A nanobody on a DUF6176 family protein from Halobacteria

Start with a single glutamate. It sits on a helix of the target, a DUF6176 family protein from Halobacteria, and it keeps company with leucines and an isoleucine. So this one patch offers a binder both a charge and a greasy surface. The binder here is a nanobody, and we follow it through rounds of changes, each made on the best design so far, which I call the template. Everything here, structures and outcomes alike, is computed; nobody has measured this binding.

The target reads: MVDAILSKRRVDPEKVDQLRDYFDSLDDRQELFERGLDLEEVYTEAAFLQDDGEGPVLYYYIEQSDDFPPELDREDIDDQDLLELSAEHEAVLNEVCLEPARNGDEERNRFETLFFASTIDRRA

The starting nanobody, numbered straight along the chain, reads: DVQLVESGGGLVQAGGSLGLSCAASGTIPRNAIKGWYRQAPGKQREMVATSLGLFMRDYADSAKGRFTISRDNAKNTVYLQMNSLKPEDTAVYYCNYEVLKKGRVIGNYWGQGTQVTVSS

Predicted complex (target, then binder):
Amino acid sequence: MVDAILSKRRVDPEKVDQLRDYFDSLDDRQELFERGLDLEEVYTEAAFLQDDGEGPVLYYYIEQSDDFPPELDREDIDDQDLLELSAEHEAVLNEVCLEPARNGDEERNRFETLFFASTIDRRA
Amino acid sequence: DVQLVESGGGLVQAGGSLGLSCAASGTIPRNAIKGWYRQAPGKQREMVATSLGLFMRDYADSAKGRFTISRDNAKNTVYLQMNSLKPEDTAVYYCNYEVLKKGRVIGNYWGQGTQVTVSS
């Protein structure tokens, strides 16, 4: 079973180019990023940017397995390149966004998931 | 049910460091969002840091670069390391576990709070 999650967070208008540059840089590191997704039991991650009439908003979509998250701790990860990418990802989003993601009490940044279907079989 | 117990609060001088711990007991969904919140006198409770999974961490602007959330899954414990403390960090700090299903809160657990006081 897949848990499909959408969240949003407001982006500082002065830092939109920094956000774009970061995500553009991931095209050259896609295999590394996907190794992180596999390790964390995440099937899909996608990021979208749209001005909602009041400014730029980052929309973040994640598909998690029923095994998310793994019981592994961060200090047990010995892939240094992955740890560096993870730290960069966290630092960039925390720097460019005006608010946290849906990891809090703010209901307007959470989305209720109404429906999910996929032709991709994630279980053999 | 989940029960959360914070520890590690106290009095510290400005510029100092303090580590908070939150021990969880009971059946704990691994996909719970773990967080630290704080409430200063006369203010609303605010998010300080949250964590989900291996890599998803968020920080309030006031905490960025100074505070670090981490966890130890074997001990069912989440931590908040606070460095470069300022008098404005004085507050009661609360641990929170929030469980979502399809974007709806199905569990929301709070600890009793631990006082952090930063003197000049």
């Amino acid at each position: 079973m897949v848990d499909a999650i959408l969240s949003k967070r407001r982006v500082d208008p002065e830092k939109v180019d920094q956000l774009r540059d970061y995500f553009d840089s991931l095209d050259d590191r896609q295999e590394l990023f996907e190794r992180g997704l596999d390790l964390e039991e995440v099937y899909t991650e996608a990021a979208f940017l749209q001005d909602d009439g009041e400014g730029p908003v980052l929309y973040y979509y994640i598909e998690q397995s029923d095994d998310f998250p793994p019981e592994l701790d961060r200090e047990d990860i010995d892939d240094q390149d992955l740890l560096e990418l993870s730290a960069e990802h966290e630092a960039v989003l925390n720097e460019v966004c005006l608010e946290p993601a849906r990891n809090g009490d703010e209901e307007r940044n959470r989305f209720e998931t109404l429906f999910f279907a996929s032709t991709i079989d994630r279980r053999a | 049910d989940v029960q959360l117990v914070e520890s590690g609060g106290g009095l510290v001088q400005a510029g100092g460091s303090l580590g908070l711990s939150c021990a969880a007991s009971g059946t704990i969904p691994r996909n719970a969002i773990k967080g630290w919140y704080r409430q200063a006198p006369g203010k609303q409770r605010e998010m300080v840091a949250t964590s989900l999974g291996l890599f998803m961490r968020d920080y309030a602007d006031s905490a960025k670069g100074r505070f670090t959330i981490s966890r130890d899954n074997a001990k069912n414990t989440v931590y908040l390391q606070m460095n470069s403390l300022k008098p404005e960090d004085t507050a009661v700090y609360y641990c929170n576990y929030e469980v979502l299903k399809k974007g709806r809160v199905i569990g929301n657990y709070w600890g009793q709070g631990t006082q952090v006081t930063v003197s000049s």

That glutamate is the target's E40. In the starting model, L54 and F55 of the binder's CDR2 both pack on it, and the backbone of each hydrogen-bonds to it. Around them, R57 and D58 face charged residues of the target. Over in CDR3, E98 pairs with the target's R110, R104 pairs with E112, and the backbone of K102 bonds to the backbone of T113.

Round one is F55H. Annotation for the binder: this change makes it bind the target far worse, by prediction, so the template stays as it is. F55 packs on the target's G36, E40, I77, L82 and S86. For H55 the model finds no placement it can trust. A likely reason is polarity: histidine is a ring too, but a less greasy one than this patch seems to want.

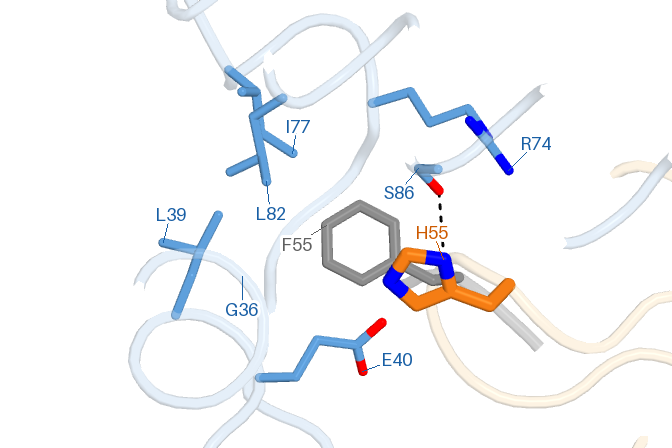
Close-up of F55H, with the old side chain gray, the new one orange and the target's G36, L39, E40, R74, I77, L82 and S86 blue. Only one of the repeated predictions is pictured each time, with dashes for its possible hydrogen bonds; some don't hold up in repeat predictions, and the text doesn't count them.

Next comes L100K, in CDR3. The substitution reduces predicted affinity for the target, and we keep the template. L100 packs on the target's R110. The lysine has no reliable position in the model, so its contacts can't be read. Still, it brings a positive charge towards an arginine, and repulsion is a reasonable guess.

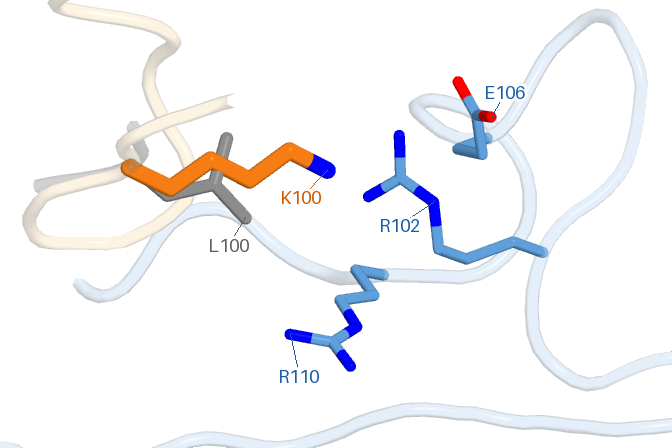
Close-up of L100K, with the target's R102, E106 and R110.

Now E98N, two residues earlier. The variant behaves as an improved binder in the prediction, and it becomes the template. That may surprise you, because E98 has a salt bridge with the target's R110, and N98 only comes near that arginine. Nearby, though, the binder's R45 gains a salt bridge with D105, Y37 packs on D105, and M47 packs on N103. Those gains may compensate; the contacts at 98 itself don't explain the result.

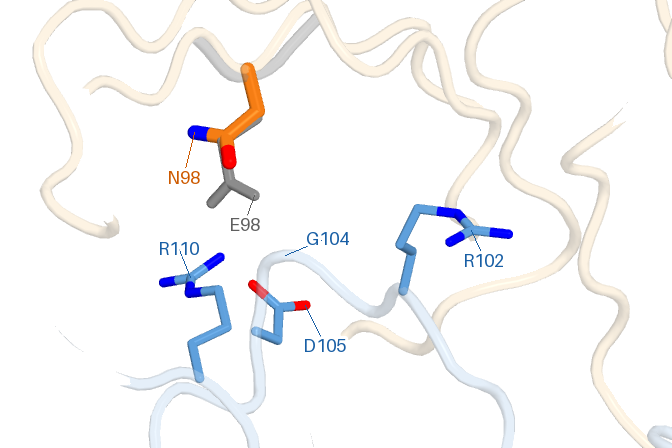
Close-up of E98N, with the target's R102, G104, D105 and R110.

Back to CDR2 for L54H. This change is predicted to make the binder bind the target worse, and it is dropped. L54 packs on the target's L39, E40, P70, L72, D73 and I77. H54 packs only on E40 and L72, though its side chain does hydrogen-bond to the backbone of P70 and L72. The backbone bonds from position 54 to E40 and R74 survive. The probable cost is the greasy contact a polar ring gives up.

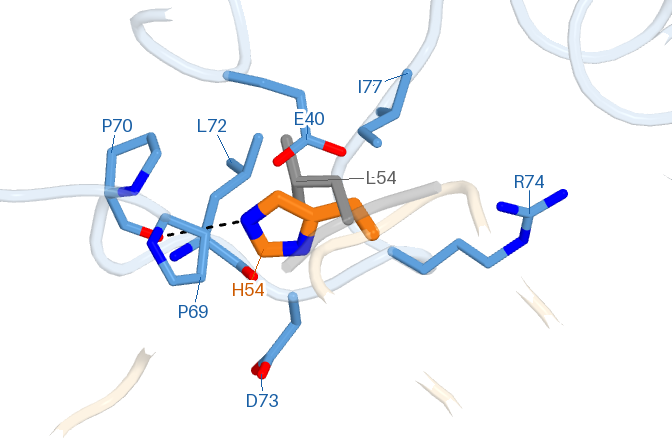
Close-up of L54H, with the target's E40, P69, P70, L72, D73, R74 and I77.

The following round pairs L54E with Y59S. The double substitution strongly reduces predicted affinity, and the template stands. L54 has the broad packing we just saw; Y59 merely sits near the target's E90, N94 and P100. Neither new side chain gets a dependable placement. An acid at 54 would arrive close to E40 and D73, so charge repulsion may contribute, but the pair can't tell us how the loss divides.

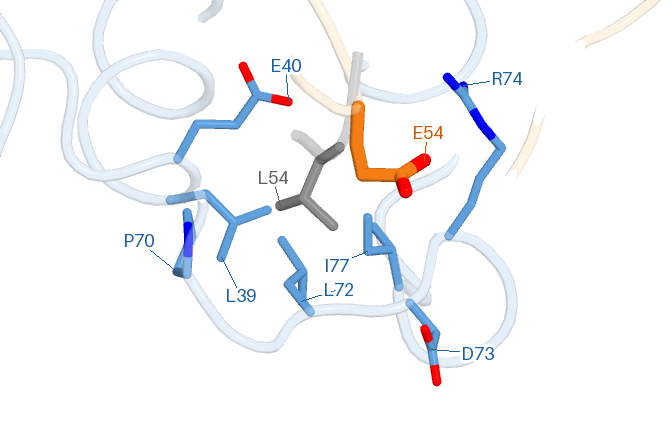
Close-up of L54E, with the target's L39, E40, P70, L72, D73, R74 and I77.

Another pair: F55L/R57K. This variant behaves as a compromised binder in the model, and it goes no further. L55 still packs on the target's E40 and S86, but loses G36, I77 and L82. R57 has a salt bridge with E90; K57 packs there and bonds through its backbone, with no salt bridge seen. Both stay close to the like-charged R74. Leucine's smaller side chain may fill the patch less well, though the lysine could share the blame.

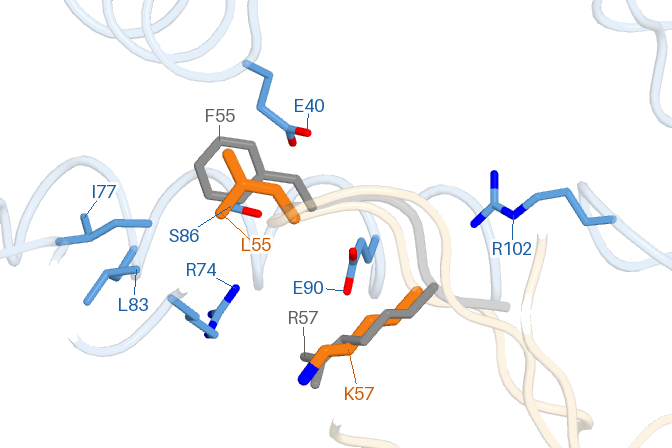
Close-up of F55L/R57K, with the target's E40, R74, I77, L83, S86, E90 and R102.

Next, L54M/D58N. Annotation for the binder: the pair makes it bind the target worse, as predicted, so we hold on to the template. M54 keeps most of leucine's packing, losing only P70. At 58 more is lost: D58 has salt bridges with the target's R9 and R102 and packs on P100 and A101, while N58 keeps just a hydrogen bond to R9. The binder's R45 also loses its salt bridge with D105. These contacts show what disappears, not which change is responsible.

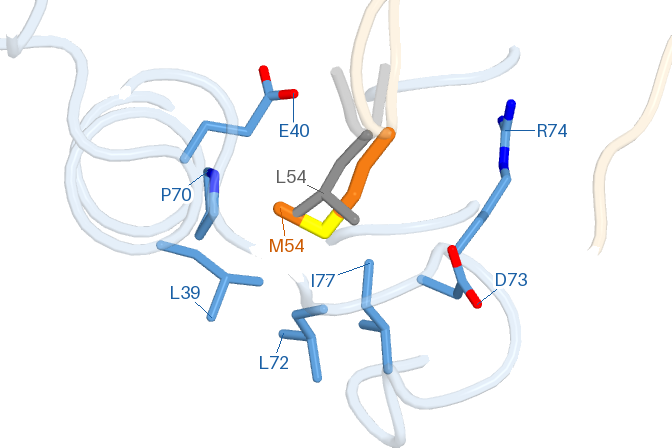
Close-up of L54M, with the target's L39, E40, P70, L72, D73, R74 and I77.

Over to CDR3 for R104K. The substitution is neutral with respect to predicted affinity, and the template is unchanged. R104 packs on the target's E112 and has a salt bridge with it. K104 still packs there, although the salt bridge is no longer seen. Lysine keeps the positive charge beside that acid, which may be why so little changes.

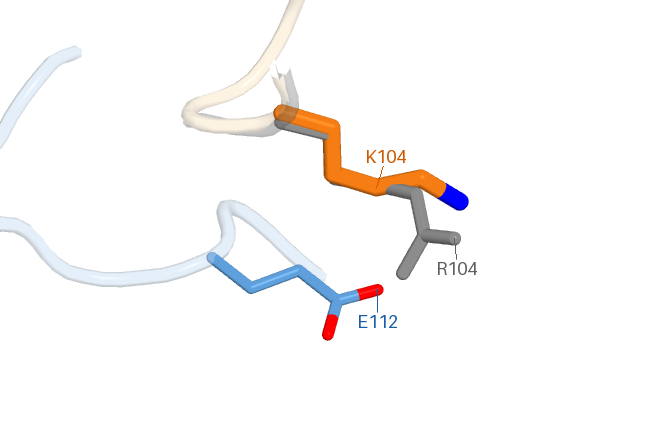
Close-up of R104K, with the target's E112.

The next round is G53L/F55N. The variant behaves as a badly compromised binder in the prediction, and it is set aside. G53 lies near the target's E40, F68 and P69 without packing closely, and F55 has its usual five packing partners. Neither replacement can be placed with any assurance. Asparagine is small and polar where a greasy ring was, which probably hurts, but the added bulk at 53 may hurt as well.

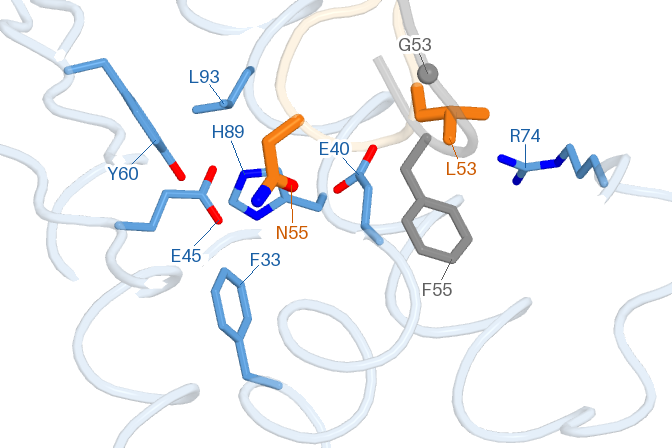
F55N/G53L laid onto the earlier design's pose, with the target's F33, E40, E45, Y60, R74, H89 and L93.

Position 58 returns, with D58Y. This change makes the binder bind the target better, the model predicts, and it joins E98N in the template. On paper a lot is lost: salt bridges with the target's R9 and R102, packing on P100 and A101, and side-chain hydrogen bonds to the backbone of A101 and R102. In return, Y58 packs on R9, and the neighbouring M56 now packs on E90 and L93. A broad aromatic ring can suit an arginine, which may be part of the answer; the contacts don't account for all of it.

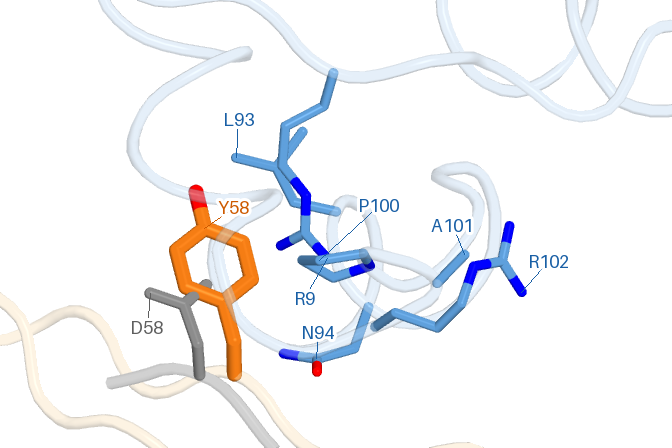
Close-up of D58Y, with the target's R9, L93, N94, P100, A101 and R102.

Then L52F/R57Y. The double substitution greatly reduces predicted affinity, and the template holds. F52 packs on the target's F68, where L52 had only been near E40. Y57 packs on R74 and E90 and keeps its backbone bonds to E90 and N94, but it can't form arginine's salt bridge with E90. Meanwhile L54 loses its packing on D73 and I77. The missing charge pair is a plausible cause, yet F52 can't be cleared.

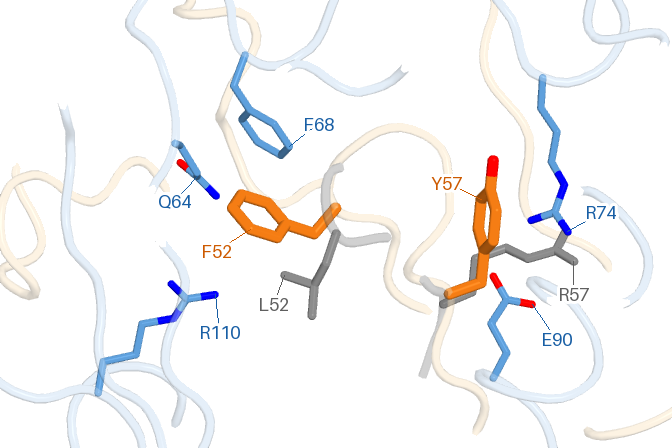
Close-up of R57Y/L52F, with the target's Q64, F68, R74, E90 and R110.

F55 comes up again, as F55Y. This variant behaves as a binder equivalent to the running best, by prediction, and the template stays put. Y55 still packs on the target's G36, E40, L82 and S86, though not on I77. Its side chain adds a hydrogen bond to the backbone of G36, while the backbone bond from 55 to E40 goes. Tyrosine keeps a large aromatic ring here, and that may be enough.

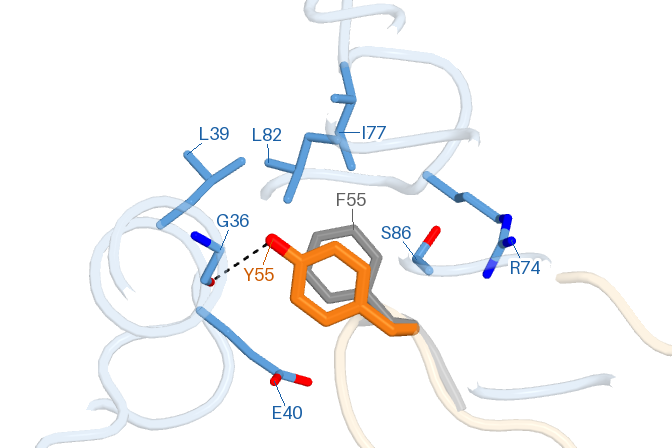
Close-up of F55Y, with the target's G36, L39, E40, R74, I77, L82 and S86.

Now G103L, in CDR3. The annotation says this change makes the binder bind the target far worse, again as a prediction, and it is not kept. G103 comes close to the target's F111 and E112 but makes little real contact. The model can't settle where L103 goes. Size is the likeliest trouble: a glycine has no side chain to accommodate, and leucine does.

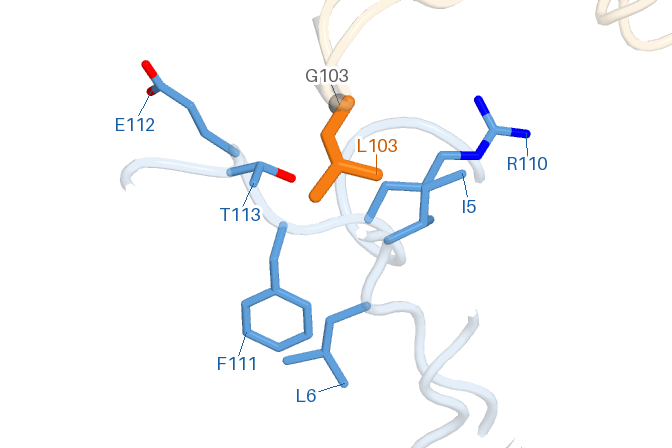
G103L laid onto the earlier design's pose, with the target's I5, L6, R110, F111, E112 and T113.

Next is Y59Q. The substitution reduces predicted affinity, and we stay with the template. At 59 the listed contact is the same before and after, a hydrogen bond from the binder's backbone to the target's N94. The differences are next door: M56 no longer packs on E90 and L93, and R57 loses its backbone bond to E90. Perhaps tyrosine's bulk helps to hold that stretch of CDR2 in place.

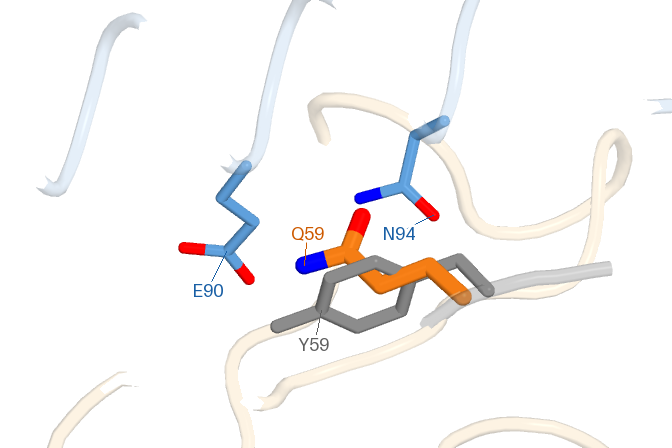
Close-up of Y59Q, with the target's E90 and N94.

In CDR3 again, K102Q. In the model this variant is equivalent to the running best, so the template doesn't move. Q102 keeps the packing on the target's T113 and the bond between the two backbones, and its own backbone gains a hydrogen bond to D3. With the main bond made by backbone, the choice of side chain may matter less.

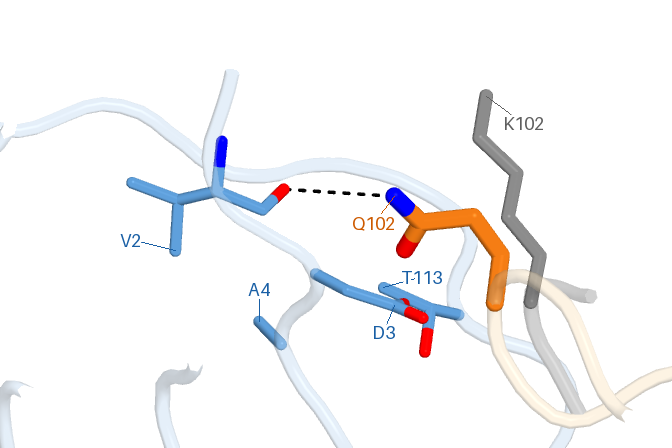
Close-up of K102Q, with the target's V2, D3, A4 and T113.

The next round is L52N/N98E. Annotation for the binder: the pair makes it bind the target better, by prediction, and both changes enter the template. N52 lies near the target's E40 and F68 without firm contact. E98 restores the salt bridge with R110, and Y58 now packs on L93 as well. That regained charge pair could help, but the two changes were never tried apart, so neither earns the credit.

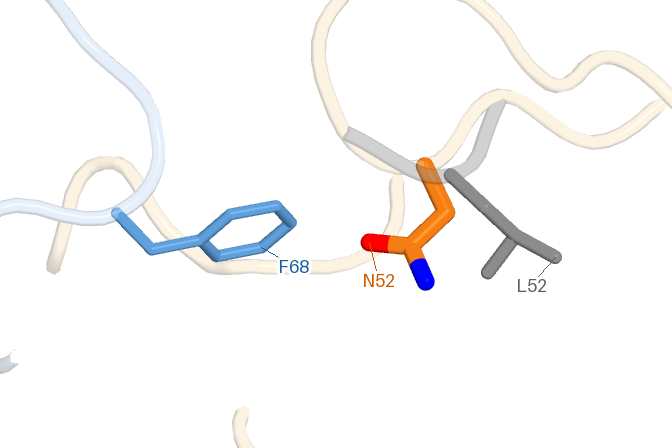
Close-up of L52N, with the target's F68.

That is the best design of the series. With E98 back in place, it differs from the start only by L52N and D58Y, and it is predicted to bind far better. Its interface is modelled with moderate confidence.

The best design reads: DVQLVESGGGLVQAGGSLGLSCAASGTIPRNAIKGWYRQAPGKQREMVATSNGLFMRYYADSAKGRFTISRDNAKNTVYLQMNSLKPEDTAVYYCNYEVLKKGRVIGNYWGQGTQVTVSS

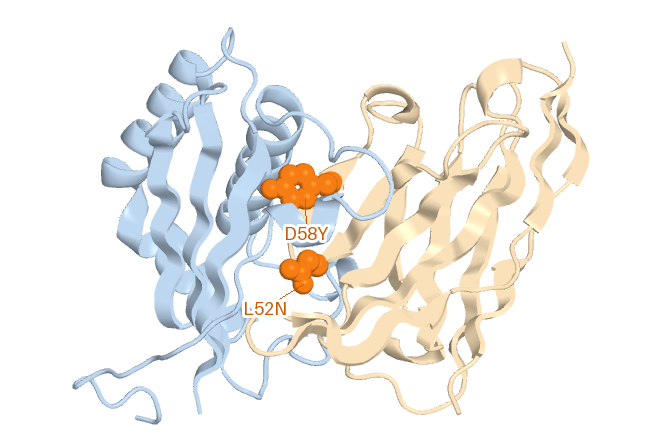
The whole complex, target pale blue and binder pale orange, with the side chains that differ from the start as orange spheres.

So what does this target want from a binder? The predictions favor a large, greasy aromatic ring at 55, against G36, E40, L82 and S86. Phenylalanine and tyrosine do equally well there and histidine does badly; leucine and asparagine also lose, but in pairs. Beside it, 54 favors leucine. Histidine costs affinity in the model, while glutamate and methionine were only tried alongside other changes.

At 58, tyrosine is favored over aspartate, facing R9 and L93. Keep tyrosine at 59, where glutamine alone is worse. Arginine at 57 looks worth keeping for E90, though both of its replacements came with a partner. Asparagine at 52 is promising but unproven on its own.

In CDR3, keep a positive charge at 104 for E112, and avoid adding one at 100, next to R110. Position 102 accepts lysine or glutamine while its backbone bonds to T113. Leave glycine at 103, and probably at 53. Position 98 stays open: asparagine helps in one setting, and glutamate returns as part of a winning pair in another. The lesson there is to test a charge pair again whenever its surroundings change.